User: The target is an EVE domain-containing protein from Nitrososphaerota, possibly one domain of the full protein. Where does the starting minibinder sit on it?

Target: MSGRGLRNFYRLLGGSRSMAGYWIFIVKDHVHMGKLIPAREVLANRVRNKFWSLNPRTPNVRRLERGDKVLFYITEASAKGFMGKGVLAGRAHPITDEQRFHVIGMPSIAFDYSVDFEEAEMWSEIVSLDLVKDKMPLLIGRRNPAQVFRGAIRRITEKDYQVVLEARRNLAR

Starting binder: MATPRERELRREARRLVEEALRLAERRLREVRGGGARAREFRAYLREVIHVARGLLRAIAAGPHSAEKYELMIRTFRRILGEL

Modelled complex:
């Protein structure tokens, strides 16, 4: 599908958005009232409802823009890796009452912001960190590549994004 | 125009959400201590209170689908068991 209409729209708005941003959104295992909620269950909730709850103090949260492309990264005790992708529908905004209802009892109390997805999908198989750590520019040469995933969101390059998608396609074969 | 089933579900959803709001407000006044567990429980109580207030406004603002009311009912039955 051609994106020519979207490019013309961006040009009409001043041309400053000629390139989409690329991001990783990170979710970890969560303990709620003594019960473990696996990161993939939190991810499924976000994908199903097409939004991501965020702390407004998270670095770069205000830099998120419509059309930005996102990889979803999970951290579980037994598995770390990418398990989905999405496209942002707009900028981060205060979480709505309806959105807050959908996340009640899932991750932390400081999530007063949200960003909506135009598209979101969860993959049936994880793309393990081990499969991509030697290919992603972001991770190459790091002594501890897992440190990249300590925050809630991380800006990445198009090349980083494409490396993960290629690994995903190879697993789907 | 809301169906009889939708009106019945709306009433049950409102009842459960109101009950959870009252209980959460009471528990928030009662929970003492500075430990991590107490702080986490108070934070959850505040989350329940905030969500409950928003849902009551949404229910009052107009009819919703039976599916939406059913989700509220299931969710708040679980929450009431945690409070």
């Amino acid at each position: 599908m051609s994106g020519r209409g979207l490019r013309n729209f961006y040009r009409l708005l001043g041309g400053s958005r000629s390139m989409a941003g690329y991001w990783i959104f990170i979710v970890k295992d969560h303990v709620h009232m003594g019960k473990l909620i696996p990161a993939r269950e939190v991810l499924a909730n976000r994908v199903r409802n097409k939004f991501w709850s965020l702390n407004p103090r998270t670095p770069n949260v205000r830099r998120l823009e419509r059309g930005d492309k996102v990889l979803f990264y999970i951290t579980e005790a037994s598995a770390k890796g990418f398990m989905g992708k999405g496209v942002l529908a707009g900028r981060a905004h205060p979480i709505t009452d309806e959105q807050r209802f959908h996340v009640i009892g899932m991750p932390s109390i400081a999530f007063d912001y949200s960003v909506d997805f135009e598209e979101a999908e969860m993959w049936s198989e994880i793309v393990s960190l081990d499969l991509v750590k030697d290919k992603m520019p972001l991770l190459i040469g790091r002594r501890n590549p897992a440190q990249v995933f300590r925050g809630a969101i991380r800006r990445i390059t198009e090349k980083d994004y494409q490396v993960v998608l290629e690994a995903r396609r190879n697993l789907a074969r | 125009m809301a169906t009889p089933r939708e009106r019945e579900l709306r009433r049950e959803a409102r009842r459960l959400v109101e009950e959870a709001l009252r209980l959460a407000e009471r528990r928030l006044r009662e929970v003492r201590g500075g430990g991590a567990r107490a702080r986490e429980f108070r934070a959850y109580l505040r989350e329940v209170i905030h969500v409950a207030r928003g849902l009551l406004r949404a229910i009052a603002a107009g009819p919703h689908s039976a599916e939406k009311y059913e989700l509220m009912i299931r969710t708040f039955r679980r929450i009431l068991g945690e409070l």

Advisor: The site comprises a helical stretch of the target, with Asp97, Glu98, Arg100, Phe101 and His102, together with strand residue His32 and loop residues Met33, Ile104, Gly105 and Ile109. All structures and binding effects here are computed predictions, not measurements.

From the binder's second helix, Val51 rests against target Arg100, Phe101 and Ile104, Leu55 against Phe101, and Glu47 against Ile104. Binder Phe41 and Tyr44 meet target Met33. On the third helix, Leu71, Thr75 and Phe76 gather around target Phe101, Ile79 touches target Ile104, and Glu82 hydrogen-bonds to target His32.

User: Taking that as the incumbent, the best design so far, what does H50R/A58K do?

Advisor: Predicted affinity is about unchanged, so the incumbent stays. On the binder's second helix, His50 only grazes target Asp97 and Arg100, and Ala58 has no stable contact. The new Arg50 and Lys58 form salt bridges with target Asp112 and Glu98, respectively. Arg50 also lies against target Arg100, where repulsion between like charges may offset the gains.

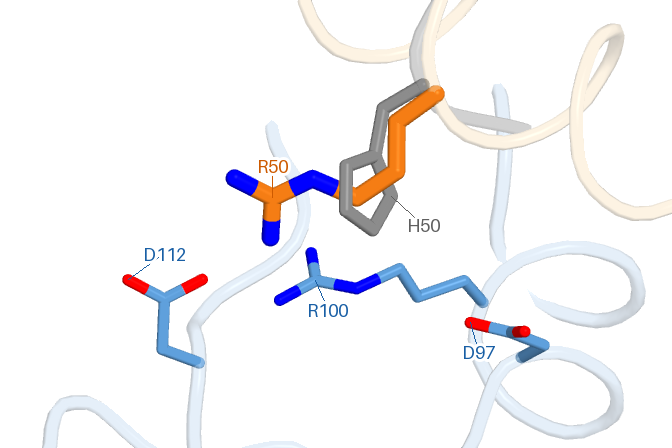
H50R beside target Asp97, Arg100 and Asp112, with the old side chain gray, the new one orange and target residues blue. These views use one predicted model apiece and draw its polar contacts as dashes; the discussion ignores those that don't recur across predictions.

User: What about G54F?

Advisor: The predicted effect is strongly negative. Binder Gly54, in the second helix, has no lasting contact with the target, and the phenylalanine variant cannot be placed reliably. This interface may not accommodate the ring as it stands, but no contacts establish that.

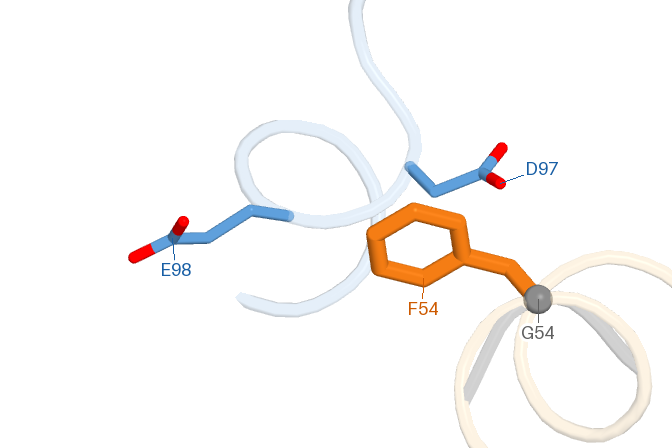
G54F overlaid on the incumbent's pose, near target Asp97 and Glu98.

User: And E40V/Y44S?

Advisor: It scores far below the incumbent, with no dependable binding pose. Binder Glu40 has no steady partner, whereas Tyr44 lies against target His32 and Met33. Serine lacks that broad aromatic surface, a plausible cause, although the two substitutions are not tested separately.

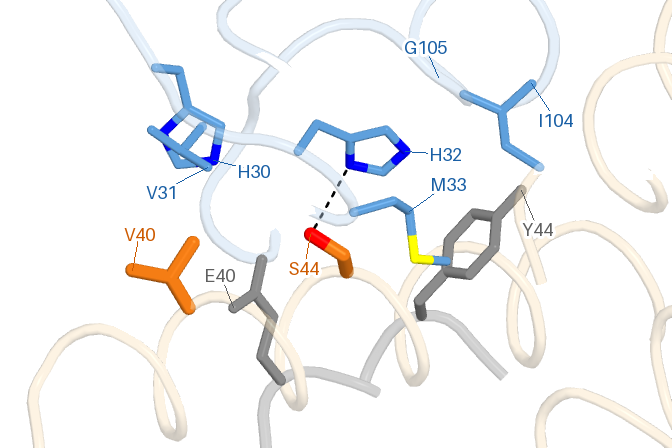
E40V/Y44S with target His30, Val31, His32, Met33, Ile104 and Gly105.

User: How does G54K fare?

Advisor: Predicted affinity is much lower. A long, positive side chain replaces a binder glycine that has no regular contact. Despite the acidic target residues nearby, no convincing pose emerges, and the cause stays unclear.

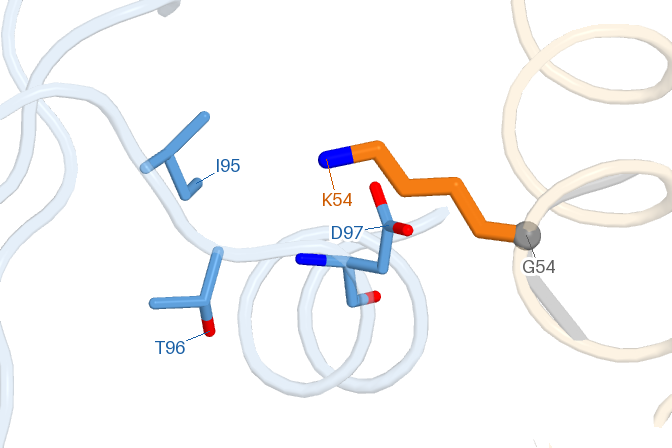
G54K superimposed on the incumbent's pose, beside target Ile95, Thr96 and Asp97.

User: What happens with P4R/R32S?

Advisor: The predicted effect is neutral, and neither substitution is kept. Binder position 4, in the first helix, and position 32, in a loop, engage the target neither before nor after. Binder Tyr44 loses its contact with target Met33, at no evident net cost.

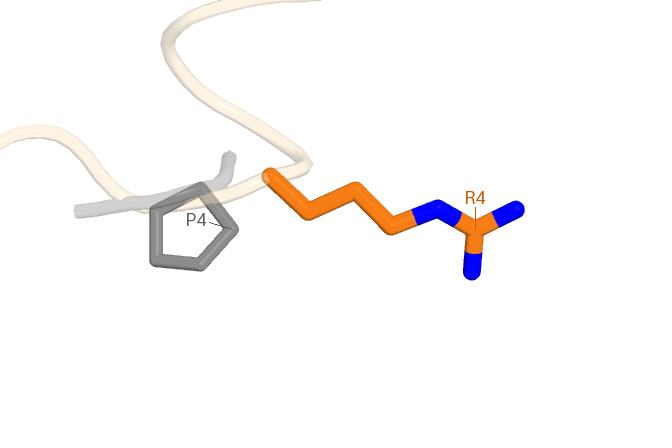
P4R, with no target residue near enough to draw.

User: And G54F/G62S?

Advisor: This pair is expected to hurt badly. Neither binder glycine has a steady target contact, and the variant's placement is uncertain. G54F alone behaves similarly, so serine at loop position 62 offers no apparent rescue.

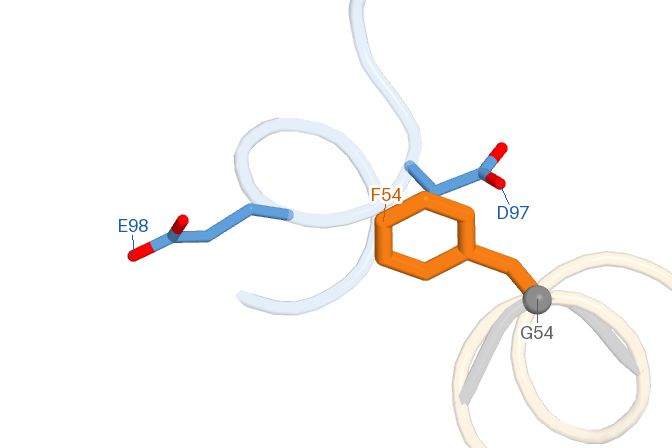
G54F from this pair, laid onto the incumbent's pose near target Asp97 and Glu98.

User: What does L55F/E82S do?

Advisor: Predicted affinity decreases sharply, and no reliable pose remains. Binder Leu55 originally fits against target Phe101, while binder Glu82 hydrogen-bonds to target His32. A larger ring might crowd the first contact and a short serine might fall short of the second; either could be responsible.

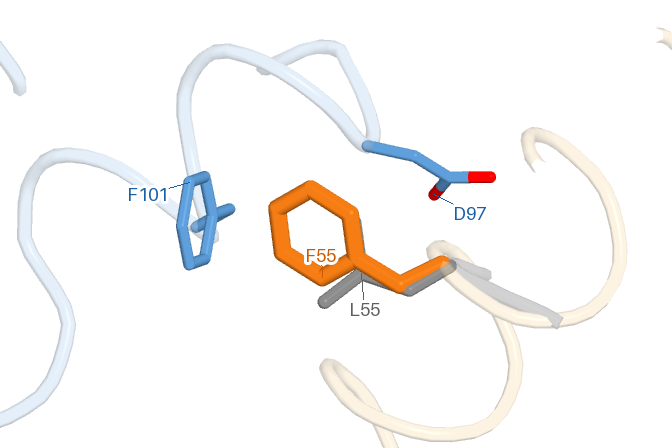
L55F overlaid on the incumbent's pose, with target Asp97 and Phe101.

User: How about E40A/A43R?

Advisor: The variant scores far below the incumbent and has no trustworthy placement. Binder Glu40 lacks a stable contact, but Ala43 sits against target Ile109. A bulky, charged arginine may suit that nonpolar spot poorly, though a contribution from E40A cannot be excluded.

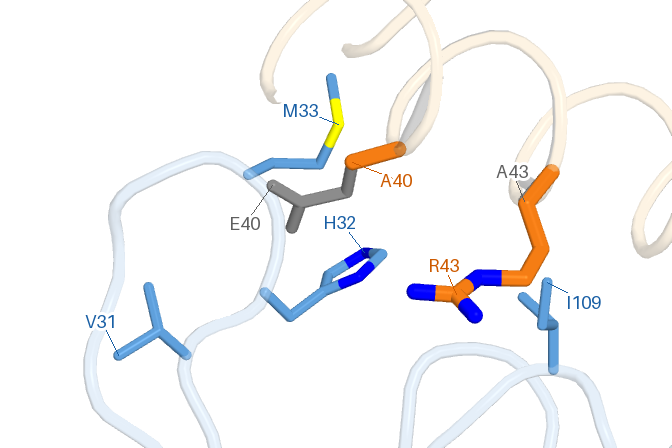
E40A/A43R laid onto the incumbent's pose, with target Val31, His32, Met33 and Ile109.

User: And A58K/K68Y?

Advisor: Predicted affinity is much higher, and this variant becomes the incumbent. Binder Lys58 forms a salt bridge with target Glu98 where alanine had no partner. On the third helix, Lys68 only brushes that glutamate, whereas Tyr68 hydrogen-bonds to it and lies against both it and target Phe101. Elsewhere, binder His50 gains a hydrogen bond to target Asp97, and binder Met72 meets Phe101 as binder Phe76 leaves it.

Tyrosine plausibly suits this spot by offering both a hydroxyl and a ring. The Lys58 bridge also appears in H50R/A58K without a net gain, which hints at Tyr68, but no variant isolates it.

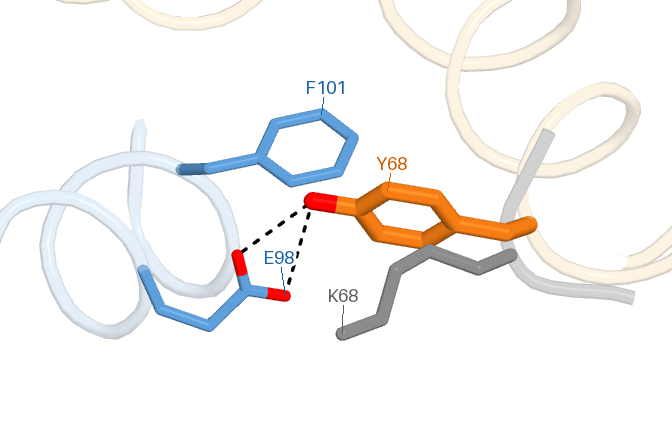
K68Y with target Glu98 and Phe101.

User: With those carried forward, what does G62S/I79V do?

Advisor: The predicted effect is negative. Binder position 62 still has no steady contact, while Val79, a carbon shorter than isoleucine, scarcely reaches target Ile104. The pose shifts: binder Val48, His50 and Val51 lose their contacts with target Ile104, Asp97 and Phe101, respectively. In exchange, binder Glu40 meets target Val31, and binder Glu47 and His50 hydrogen-bond to the target's Gly105 backbone and Asp112. Looser packing at position 79 may prompt the shift, though G62S could contribute.

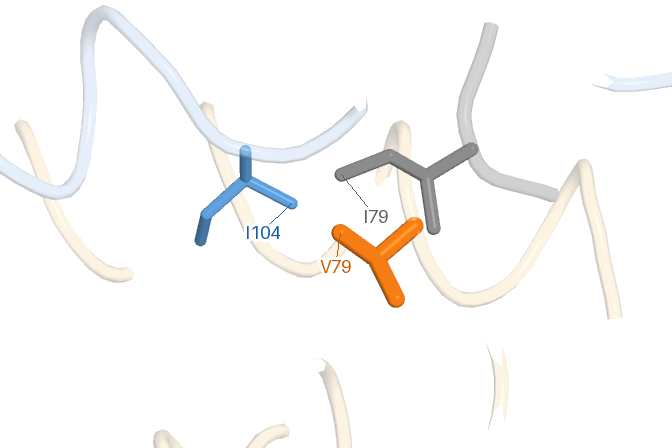
I79V beside target Ile104.

User: What about V51A/Y68V?

Advisor: It is expected to hurt greatly, and the pose becomes unresolved. Binder Val51 contacts target Arg100, Phe101 and Ile104, and binder Tyr68 engages target Glu98 and Phe101. Shrinking both probably strips away central packing along with the tyrosine's hydrogen bond, but their shares cannot be separated.

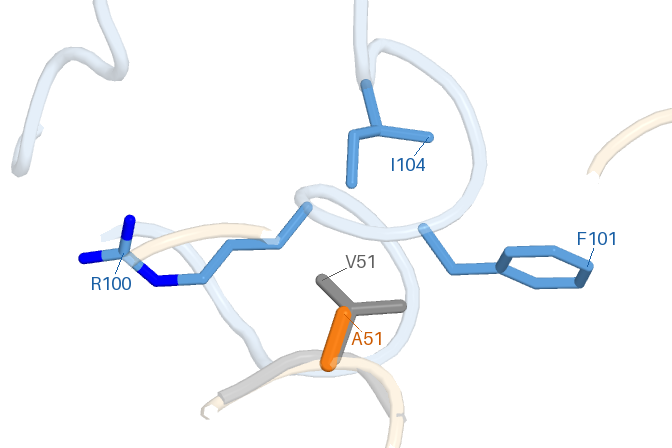
V51A overlaid on the incumbent's pose, with target Arg100, Phe101 and Ile104.

User: How does G54F fare on this incumbent?

Advisor: Predicted affinity increases, making this the new incumbent. Where glycine had no lasting contact, binder Phe54 lies against target Asp97 and Glu98. Binder Arg57 gains a salt bridge to Asp97, while binder Lys58 loses its bridge to Glu98.

The same substitution has a strongly negative predicted effect on the starting design, so the difference lies with A58K/K68Y. Perhaps that pair settles the binder in a position where the ring can rest on the carbon portions of the acidic side chains.

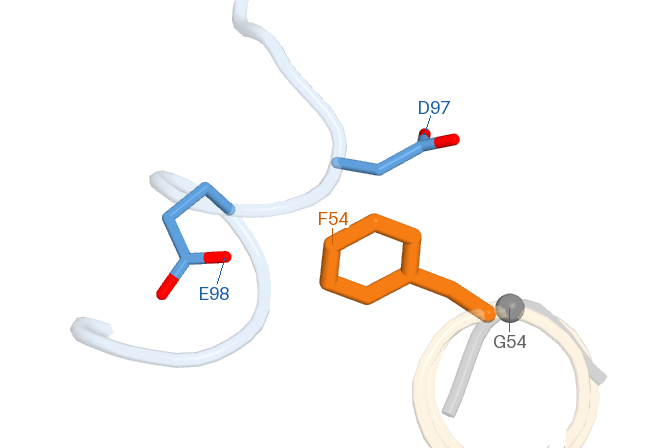
G54F with target Asp97 and Glu98.

User: From there, what does F41L/F54L do?

Advisor: Predicted affinity is far lower, with no credible pose. Binder Phe41 covers target Met33, and binder Phe54 covers target Asp97 and Glu98. Leucine is still hydrophobic, so ring size or flatness may matter at one or both positions.

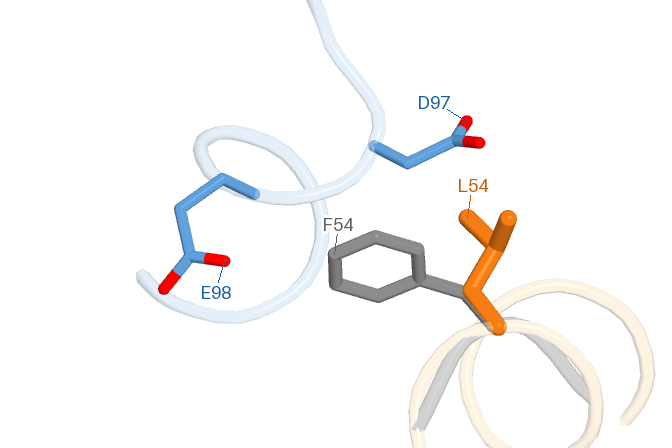
F54L superimposed on the incumbent's pose, near target Asp97 and Glu98.

User: And H50D/F54R?

Advisor: The predicted effect is strongly negative, and the binder cannot be positioned with confidence. Aspartate replaces the binder histidine that hydrogen-bonds to target Asp97, potentially setting two negative charges together. Arginine replaces the ring lying on target Asp97 and Glu98. Either change could account for the loss.

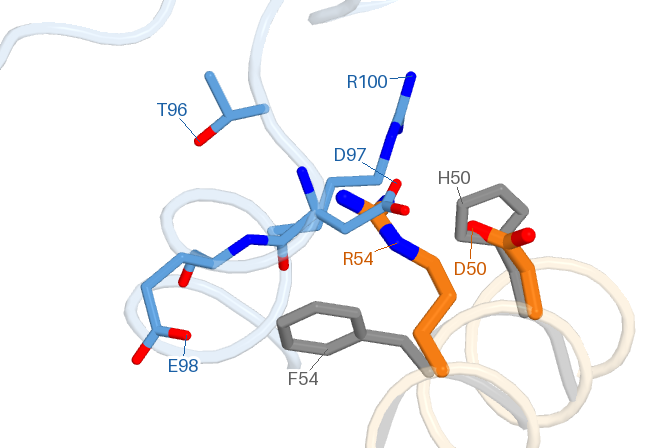
H50D/F54R laid onto the incumbent's pose, with target Thr96, Asp97, Glu98 and Arg100.

User: What happens with L71T?

Advisor: It scores about level with the incumbent and is not adopted. Binder Thr71 touches target Phe101 as leucine does, suggesting that this third-helix position tolerates a smaller, more polar side chain.

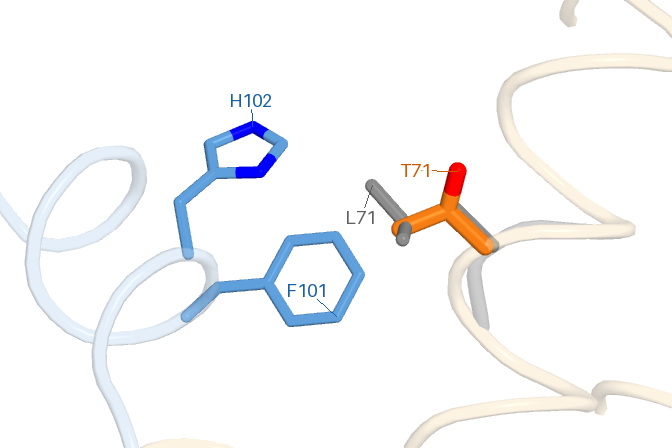
L71T beside target Phe101 and His102.

User: How about H50Y?

Advisor: Predicted affinity decreases steeply. The substitution replaces binder His50, a hydrogen-bond partner of target Asp97, with a larger ring. No reliable pose results, so there are no new contacts to explain the drop.

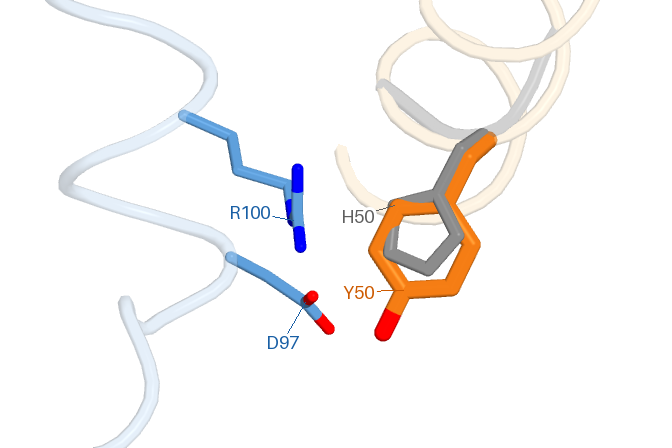
H50Y overlaid on the incumbent's pose, near target Asp97 and Arg100.

User: And H50Y/L71Q?

Advisor: Predicted affinity is about the same as the incumbent's, which stays in place. Binder Tyr50 keeps the hydrogen bond to target Asp97 and rests against it and target Arg100. Binder Gln71 retains leucine's contact with target Phe101 and adds a hydrogen bond to target His102. Binder Tyr44 also reaches target Ser108, while binder Arg57 loses its bridge to Asp97.

L71Q thus offsets the predicted penalty of H50Y alone, perhaps because its added hydrogen bond steadies a pose that accommodates tyrosine.

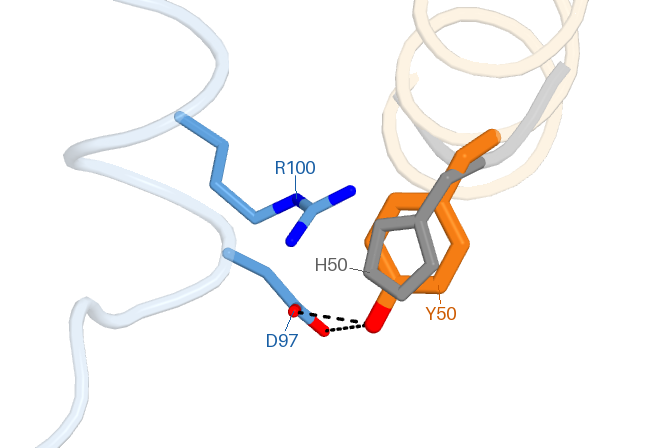
H50Y from this pair, with target Asp97 and Arg100.

User: Which design comes out best overall?

Advisor: The one carrying G54F/A58K/K68Y, which scores far above the start and has a confidently predicted interface.

Its sequence is: MATPRERELRREARRLVEEALRLAERRLREVRGGGARAREFRAYLREVIHVARFLLRKIAAGPHSAEYYELMIRTFRRILGEL

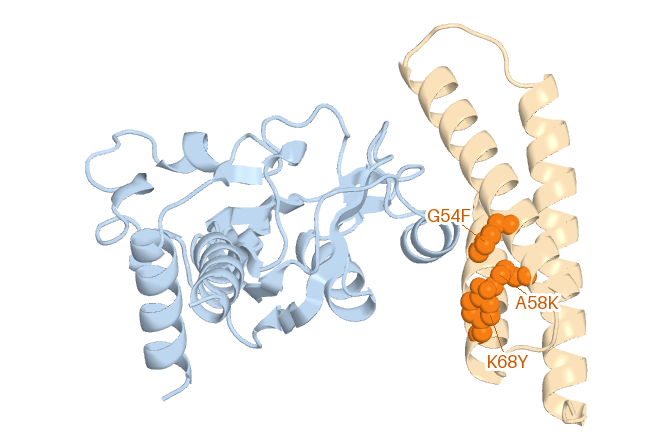
The whole final complex, with the target pale blue, the binder pale orange and the G54F/A58K/K68Y side chains as orange spheres.

User: What does this target want from a binder?

Advisor: The predictions favor a largely nonpolar center. Binder Val51, Leu55, Tyr68, Leu71, Met72 and Thr75 surround target Phe101, while binder Val48, Val51 and Ile79 cover target Ile104. At one edge, the binder's aromatic Phe41 and Tyr44 and its hydrogen-bonding Glu82 hold the target's His32 and Met33 patch.

At target Asp97 and Glu98, they favor rings combined with polar partners: binder Tyr68 and His50 for hydrogen bonds, Arg57 for a salt bridge, and Phe54 for packing once A58K/K68Y is present. Binder Glu47 pairs with target Arg100, and binder Arg78 hydrogen-bonds to the backbone of target Ile104. Binder position 71 accepts some polarity, and positions 4 and 32 appear tolerant.

They disfavor Phe54 or Lys54 in the starting binder, and Tyr50 without Gln71. Paired substitutions also suggest, less firmly, avoiding smaller side chains at binder positions 41, 44, 51, 68, 79 and 82, bulkier ones at 43 and 55, an acid at 50, and replacing an established Phe54 with leucine or arginine.